The target was a DUF4440 domain-containing protein from Pseudomonadota.

Target sequence: MSKKYSLQQIREVWINAYLNGEVDWLSYLEAPSFFVKKNAELISKADQIAYVERSRTKFPNKRARDVEFRETVKEMQEHKNWATVSGSASFRRNGEIVSQCEFFELWLIVEDRWQIASLCIEDTDRAGER

Starting binder sequence: MEDFEDFEELSPEVTEFGRFVFESLLRFLERLKSKSGRGEDFLEYVFEVVGLLLSEFVSEFVSPENRKKYRRFVKELVRKRRRDVLRELR

Backbone model:
């Protein structure tokens, strides 16, 4: 409990849990009041986890999706008890971007461990599409 | 004035959290504005998120009776910071 894993290590577990549908890990790493603000929509922790679980049961073999996640962290500011992370992310199919966004994350130390409290996502496709 | 007193009761740590998150979010907003082409509409949207984040952080320390006063205070704090940012951009 004293010296926890780094924020980046915890973020990697959280991202992989989302991509692989590991809902127990998501529930553990997301604060009780966690929410996602996606464009104009507010998504609760319960709704996000339900979505992930539903996607896992429909696509149990992740290979068949052929979608690759990539991110670029542009800023990570860490304080003793809180942190912010922002950057860009994309999903790719056969090397081509099928979606991309800018993101902002708020992390808090809750019960002596990093837990994500909020995720803000704004889709960005202006420059790549006509 | 009561909104101001409630904020002070929450501690200097809560105030510093608010500034830290707000400044980080403003830097994100500046990048997003240049990429999306959206300006003031996104600013209001992002500031609403700041209010939600501050509310989340301090909800454990504020009784349910005082949460409305706290949310009002957070909105005023966000408005002051928005004004300061717009002044600096002139």
């Amino acid at each position: 409990m004293s010296k926890k894993y780094s924020l980046q290590q915890i973020r990697e577990v959280w991202i992989n849990a989302y991509l692989n549908g590991e809902v127990d890990w998501l529930s553990y790493l997301e604060a009780p009041s966690f929410f996602v603000k996606k464009n104009a929509e507010l998504i609760s922790k319960a709704d996000q986890i339900a979505y992930v679980e539903r996607s896992r049961t429909k696509f149990p073999n992740k290979r068949a999706r052929d979608v690759e996640f990539r991110e670029t962290v542009k800023e990570m500011q860490e304080h003793k008890n809180w942190a912010t992370v922002s950057g860009s992310a994309s999903f790719r199919r056969n090397g081509e971007i099928v979606s991309q966004c800018e993101f902002f994350e708020l992390w808090l130390i809750v019960e002596d461990r990093w837990q994500i409290a909020s995720l803000c996502i704004e889709d960005t496709d202006r420059a790549g599409e006509r | 004035m009561e909104d101001f007193e409630d904020f002070e009761e929450l501690s200097p740590e809560v105030t510093e959290f608010g500034r830290f998150v707000f400044e980080s979010l403003l830097r994100f907003l500046e990048r997003l504005k240049s990429k999306s082409g959206r300006g003031e509409d996104f600013l209001e949207y992002v500031f609403e998120v700041v209010g939600l984040l501050l509310s989340e952080f301090v909800s454990e320390f504020v009784s349910p009776e005082n949460r409305k006063k706290y949310r009002r205070f957070v909105k005023e704090l966000v408005r002051k910071r928005r004004r300061d940012v717009l002044r600096e951009l002139r």

All structures and effects on binding described here are a model's predictions, presumably reasonable but not measured.

The predicted effect of S59E+E60A on binding, judged against the starting sequence, was an improvement. Neither position, in the binder's second helix, had touched the target consistently. Now Glu59 grazed the target's Ser33, and Ala60 its Leu108 and Val110. Removing a charge beside those hydrophobic residues may have helped, but the two substitutions were not tested separately. This design became the parent sequence.

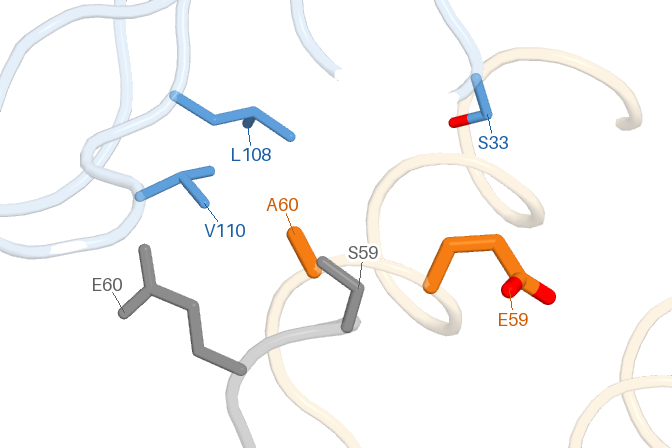
S59E+E60A near Ser33, Leu108 and Val110, with the old binder laid onto the new pose, old side chains gray, new ones orange and target residues blue. Dashes in these pictures mark polar contacts in a single prediction; only those that persist from model to model count as bonds in the text.

For Y45E, the computed verdict was a large loss. In the second helix, Tyr45 had rested against the target's Lys37 and Glu122 and hydrogen-bonded to the latter. Glu45 formed a salt bridge with Lys37 but also brought its negative charge close to Glu122. Repulsion and the missing ring probably outweighed the new ion pair.

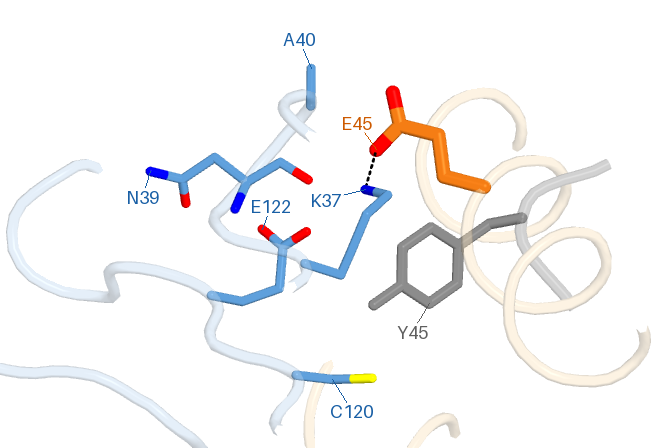
Y45E with the target's Lys37, Asn39 and Glu122.

S24M left the binder's predicted hold much looser than that of the parent sequence. Ser24, in the first helix, had touched the target's Thr84 and Phe104 and hydrogen-bonded to Thr84. Methionine kept both neighbors but lost the bond, and the binder's Phe28 lost contact with the target's Ser86. A long side chain may fit poorly where the helix lies close to the target's strands.

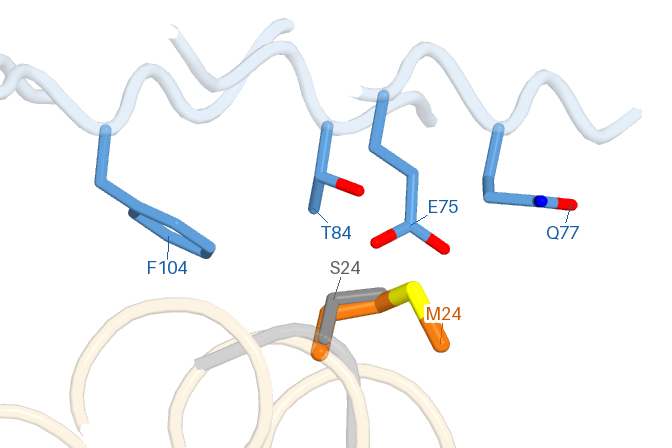
S24M with the target's Thr84 and Phe104.

With E59R, predicted binding went down sharply. Glu59 had only brushed the target's Ser33, whereas arginine lay against it and made a hydrogen bond. Elsewhere, the binder's Arg27 and Tyr45 lost packing with the target's Glu75 and Glu122, respectively. The local contacts did not explain the drop, a reminder that an added hydrogen bond need not improve a design.

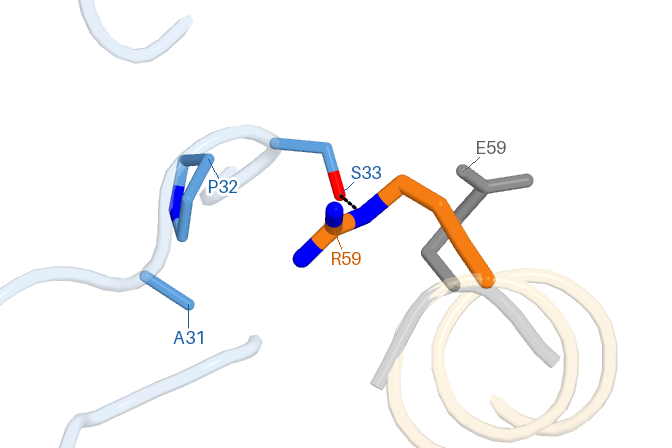
E59R with the target's Pro32 and Ser33.

On substituting F20V, modelled binding suffered badly. From the first helix, Phe20 had spread across the target's Gln77, His79, Trp82 and Thr84. Valine reached only Trp82, and the binder's nearby Ser24 lost its hold on Thr84. A broad ring can cover several side chains on a sheet, and a short branched residue was apparently too small for the job.

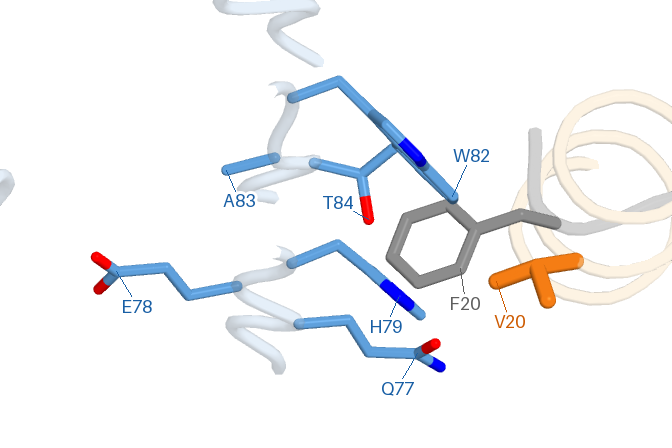
F20V with the target's Gln77, His79, Trp82 and Thr84.

Predicted affinity with L53M was essentially unaltered. Leu53, in the second helix, had sat against the target's Phe104 and Leu106. Methionine preserved both contacts and added Ser118, while the binder's Ser24 lost its hydrogen bond to the target's Thr84. The hydrophobic patch seemed to accept either side chain, and the parent sequence kept leucine.

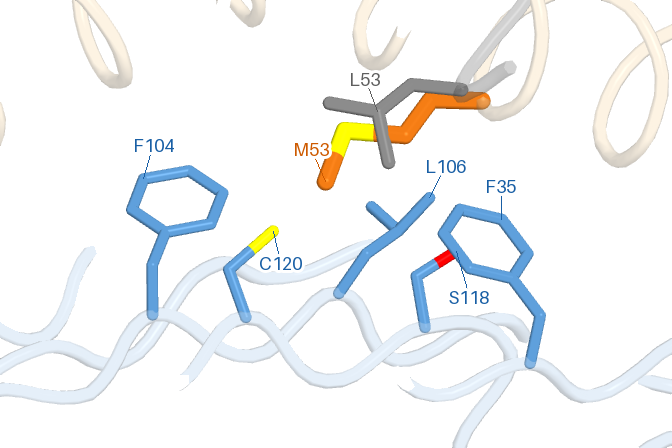
L53M with the target's Phe104, Leu106 and Ser118.

The effect of F28M on computed binding was a reduction. Phe28, in the first helix, had covered the target's Ser86, Glu102, Phe103 and Phe104, but methionine retained only Glu102 and Phe103. Hydrogen bonds from the binder's Ser24 and Tyr45 also disappeared. Hydrophobicity alone seemed insufficient here, perhaps because a flexible chain cannot reproduce a ring's flat face.

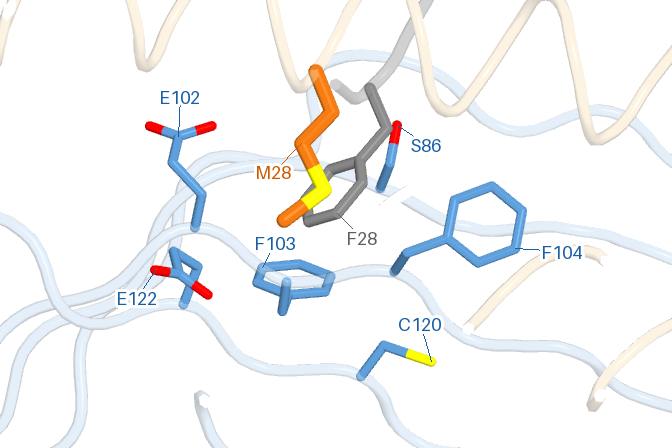
F28M with the target's Ser86, Glu102, Phe103 and Phe104.

The verdict on L52I was a large predicted loss. Leu52, in the second helix, had touched the target's Phe35 and Leu42, while isoleucine reached only Phe35. The binder's Tyr45 also came away from the target's Glu122. These isomers differ in where they branch, so the result suggested that shape mattered at this site.

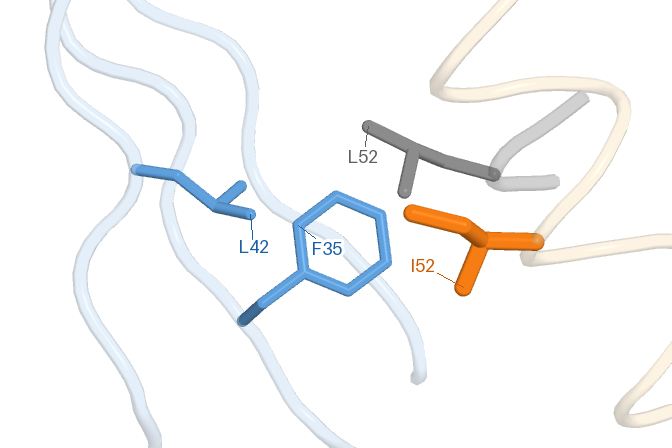
L52I with the target's Phe35 and Leu42.

L52E left the modelled grip on the target far looser than the parent sequence's. Glutamate kept the contact with the target's Phe35 and formed a salt bridge with Lys37, but, like isoleucine, lost Leu42. Both results were consistent with a need for leucine's particular reach, and placing a charge against a hydrophobic surface may have added a further cost.

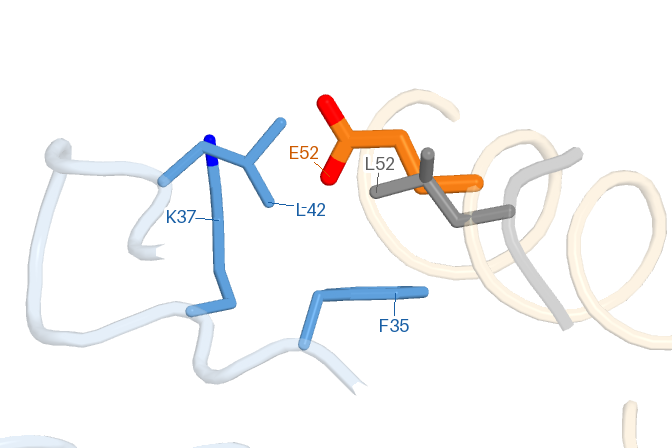
L52E with the target's Phe35, Lys37 and Leu42.

With R31L, computed binding fell steeply. Arg31, in the first helix, had hydrogen-bonded to the target's Ser86 and formed a salt bridge with Glu102, despite lying near the positive Lys74. The leucine design could not be placed reliably on the target, so its contacts were unknown. Leucine can make neither polar interaction, which plausibly accounted for the loss.

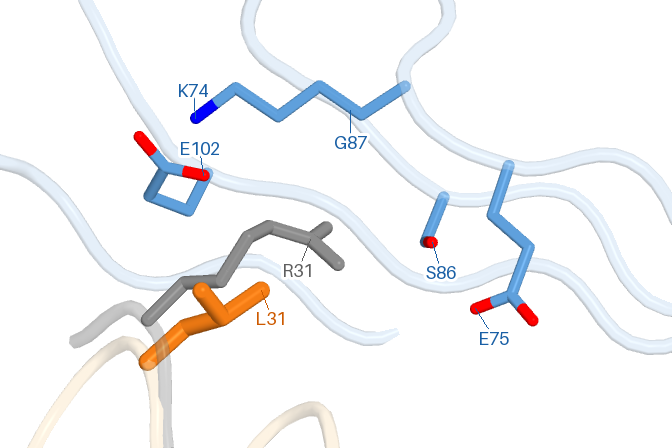
R31L with the target's Lys74, Glu75, Ser86 and Glu102.

In the case of F61I, predicted binding suffered. Phe61, in the second helix, had leaned against the target's Leu108, whereas isoleucine found no lasting partner. A new contact between the binder's Lys35 and the target's Glu102 did not make up the difference. The shorter side chain probably could not span the gap.

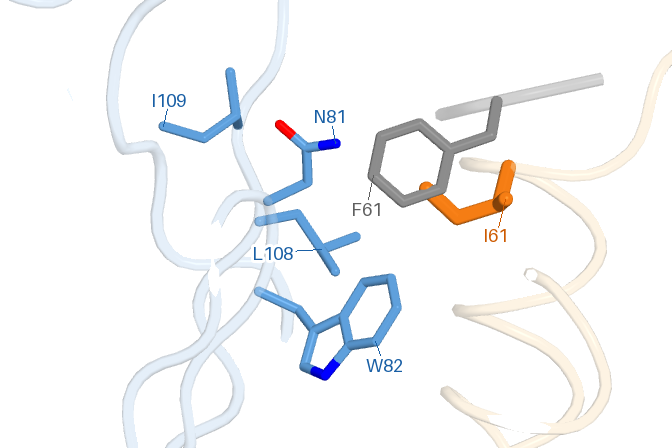
F61I with the target's Trp82, Leu108 and Ile109.

Modelled affinity with Y45F was compromised. Phenylalanine still lay against the target's Lys37 but lost both the packing and the hydrogen bond that tyrosine had made with Glu122. Since only a hydroxyl was removed, that group appeared to matter. The loss was milder than with Y45E, suggesting some value in keeping the ring and avoiding a negative charge.

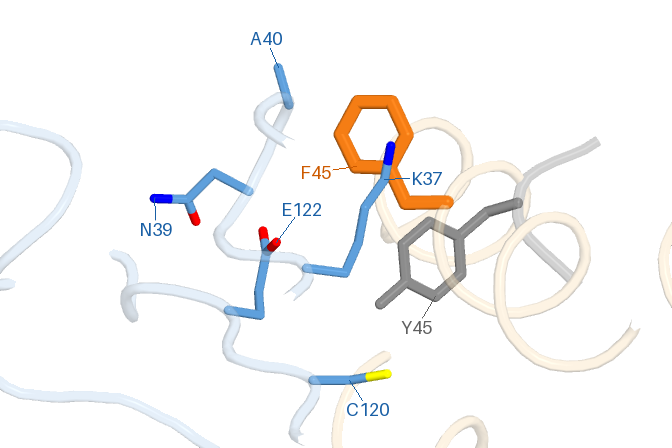
Y45F with the target's Lys37 and Glu122.

The predicted effect of F61Y, judged against the parent sequence, was an improvement. Tyrosine kept phenylalanine's contact with the target's Leu108, added Ile109, and hydrogen-bonded to the backbone of Asn81 and Ile109. The binder's Glu16 also gained a salt bridge with the target's Lys80. Together with F61I, this suggested that the ring supplied reach and the hydroxyl anchored its tip. This design became the parent sequence, carrying S59E+E60A+F61Y.

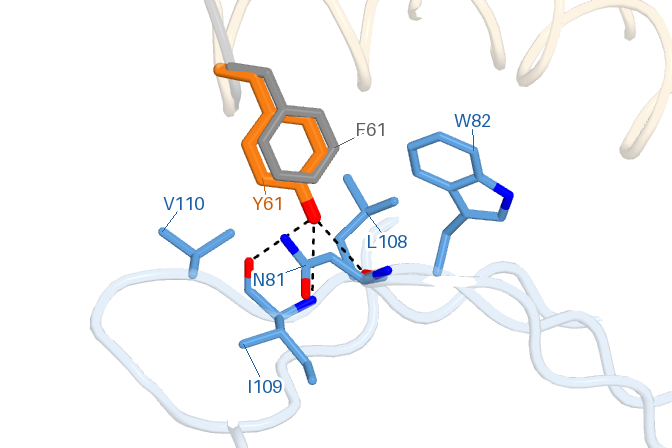
F61Y with the target's Asn81, Leu108 and Ile109.

For S34R+L53M, the computed verdict was about neutral. Position 34, in a binder loop, stayed clear of the target as either residue. Met53 again added the target's Ser118 to its contacts with Phe104 and Leu106, while the binder's Tyr45 lost its hydrogen bond to the target's Glu122. The outcome echoed L53M alone, and neither substitution was kept.

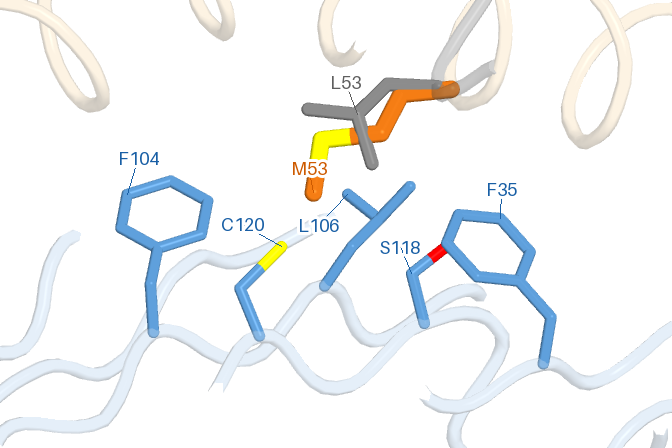
L53M with the target's Phe104, Leu106 and Ser118.

E40R left the predicted hold about as it was. Neither glutamate nor arginine at this position in the second helix engaged the target consistently. The charge reversal was probably tolerated because it lay away from the interface, and the parent sequence was retained.

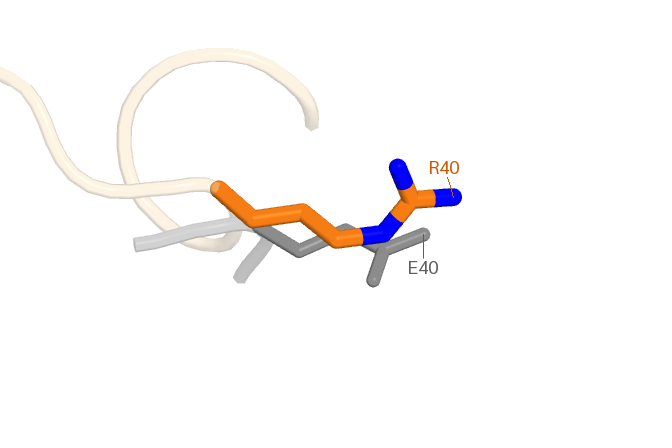
E40R, with no target residue close enough to be drawn.

With F17L, predicted binding dropped sharply. Phe17, in the first helix, had bridged the target's Trp82, Leu106 and Leu108, but leucine reached only Trp82. The binder's Glu16 also lost its hydrogen bond to the target's His79 and its salt bridge with Lys80. The smaller side chain probably underfilled this hydrophobic patch and unsettled its neighbor.

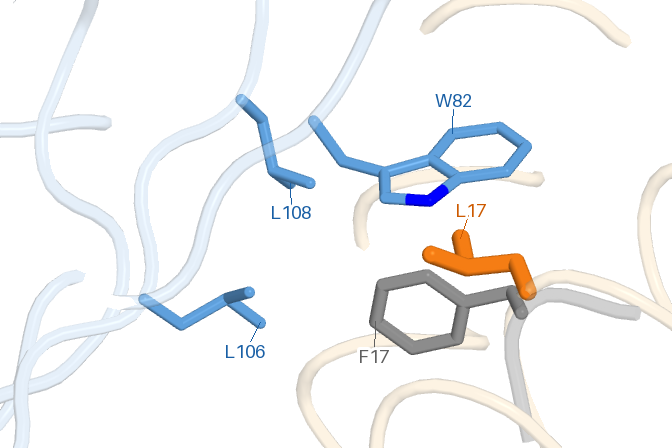
F17L with the target's Trp82, Leu106 and Leu108.

The best design overall carried S59E+E60A+F61Y. It had a confidently modelled interface and was predicted to bind far better than the starting sequence.

Final binder sequence: MEDFEDFEELSPEVTEFGRFVFESLLRFLERLKSKSGRGEDFLEYVFEVVGLLLSEFVEAYVSPENRKKYRRFVKELVRKRRRDVLRELR

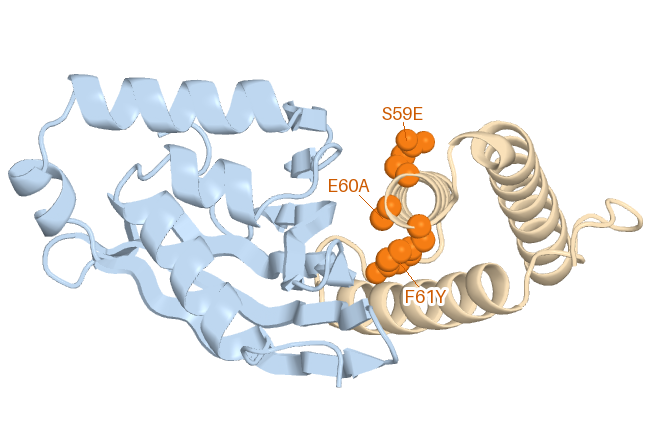
The final complex, with the target pale blue, the binder pale orange and the side chains that differ from the start as orange spheres.

For this target, the predictions favored two helices presenting large aromatic side chains to its strands. In the binder's first helix, these were Phe17 against the target's Trp82, Leu106 and Leu108, Phe20 across Gln77, His79, Trp82 and Thr84, and Phe28 over Ser86 and Glu102 through Phe104. The same helix did best with a small serine at 24, facing the target's Thr84, and an arginine at 31, near its Glu75, Ser86 and Glu102.

In the second helix, the predictions favored tyrosines whose hydroxyls had partners: Tyr45 with the target's Glu122, and Tyr61 with the backbone of its Asn81 and Ile109. Position 52 preferred leucine against the target's Phe35, position 53 accepted leucine or methionine against its Phe104 and Leu106, and Glu59 and Ala60 were favored as a pair.

The changes to avoid, by these predictions, were replacing the aromatic rings with nonaromatic side chains, adding bulk at 24, stripping the polar groups from 31 or 45, and putting isoleucine at 52 or arginine at 59. Glutamate at 45 or 52 was also disfavored, even though each formed a salt bridge with the target's Lys37.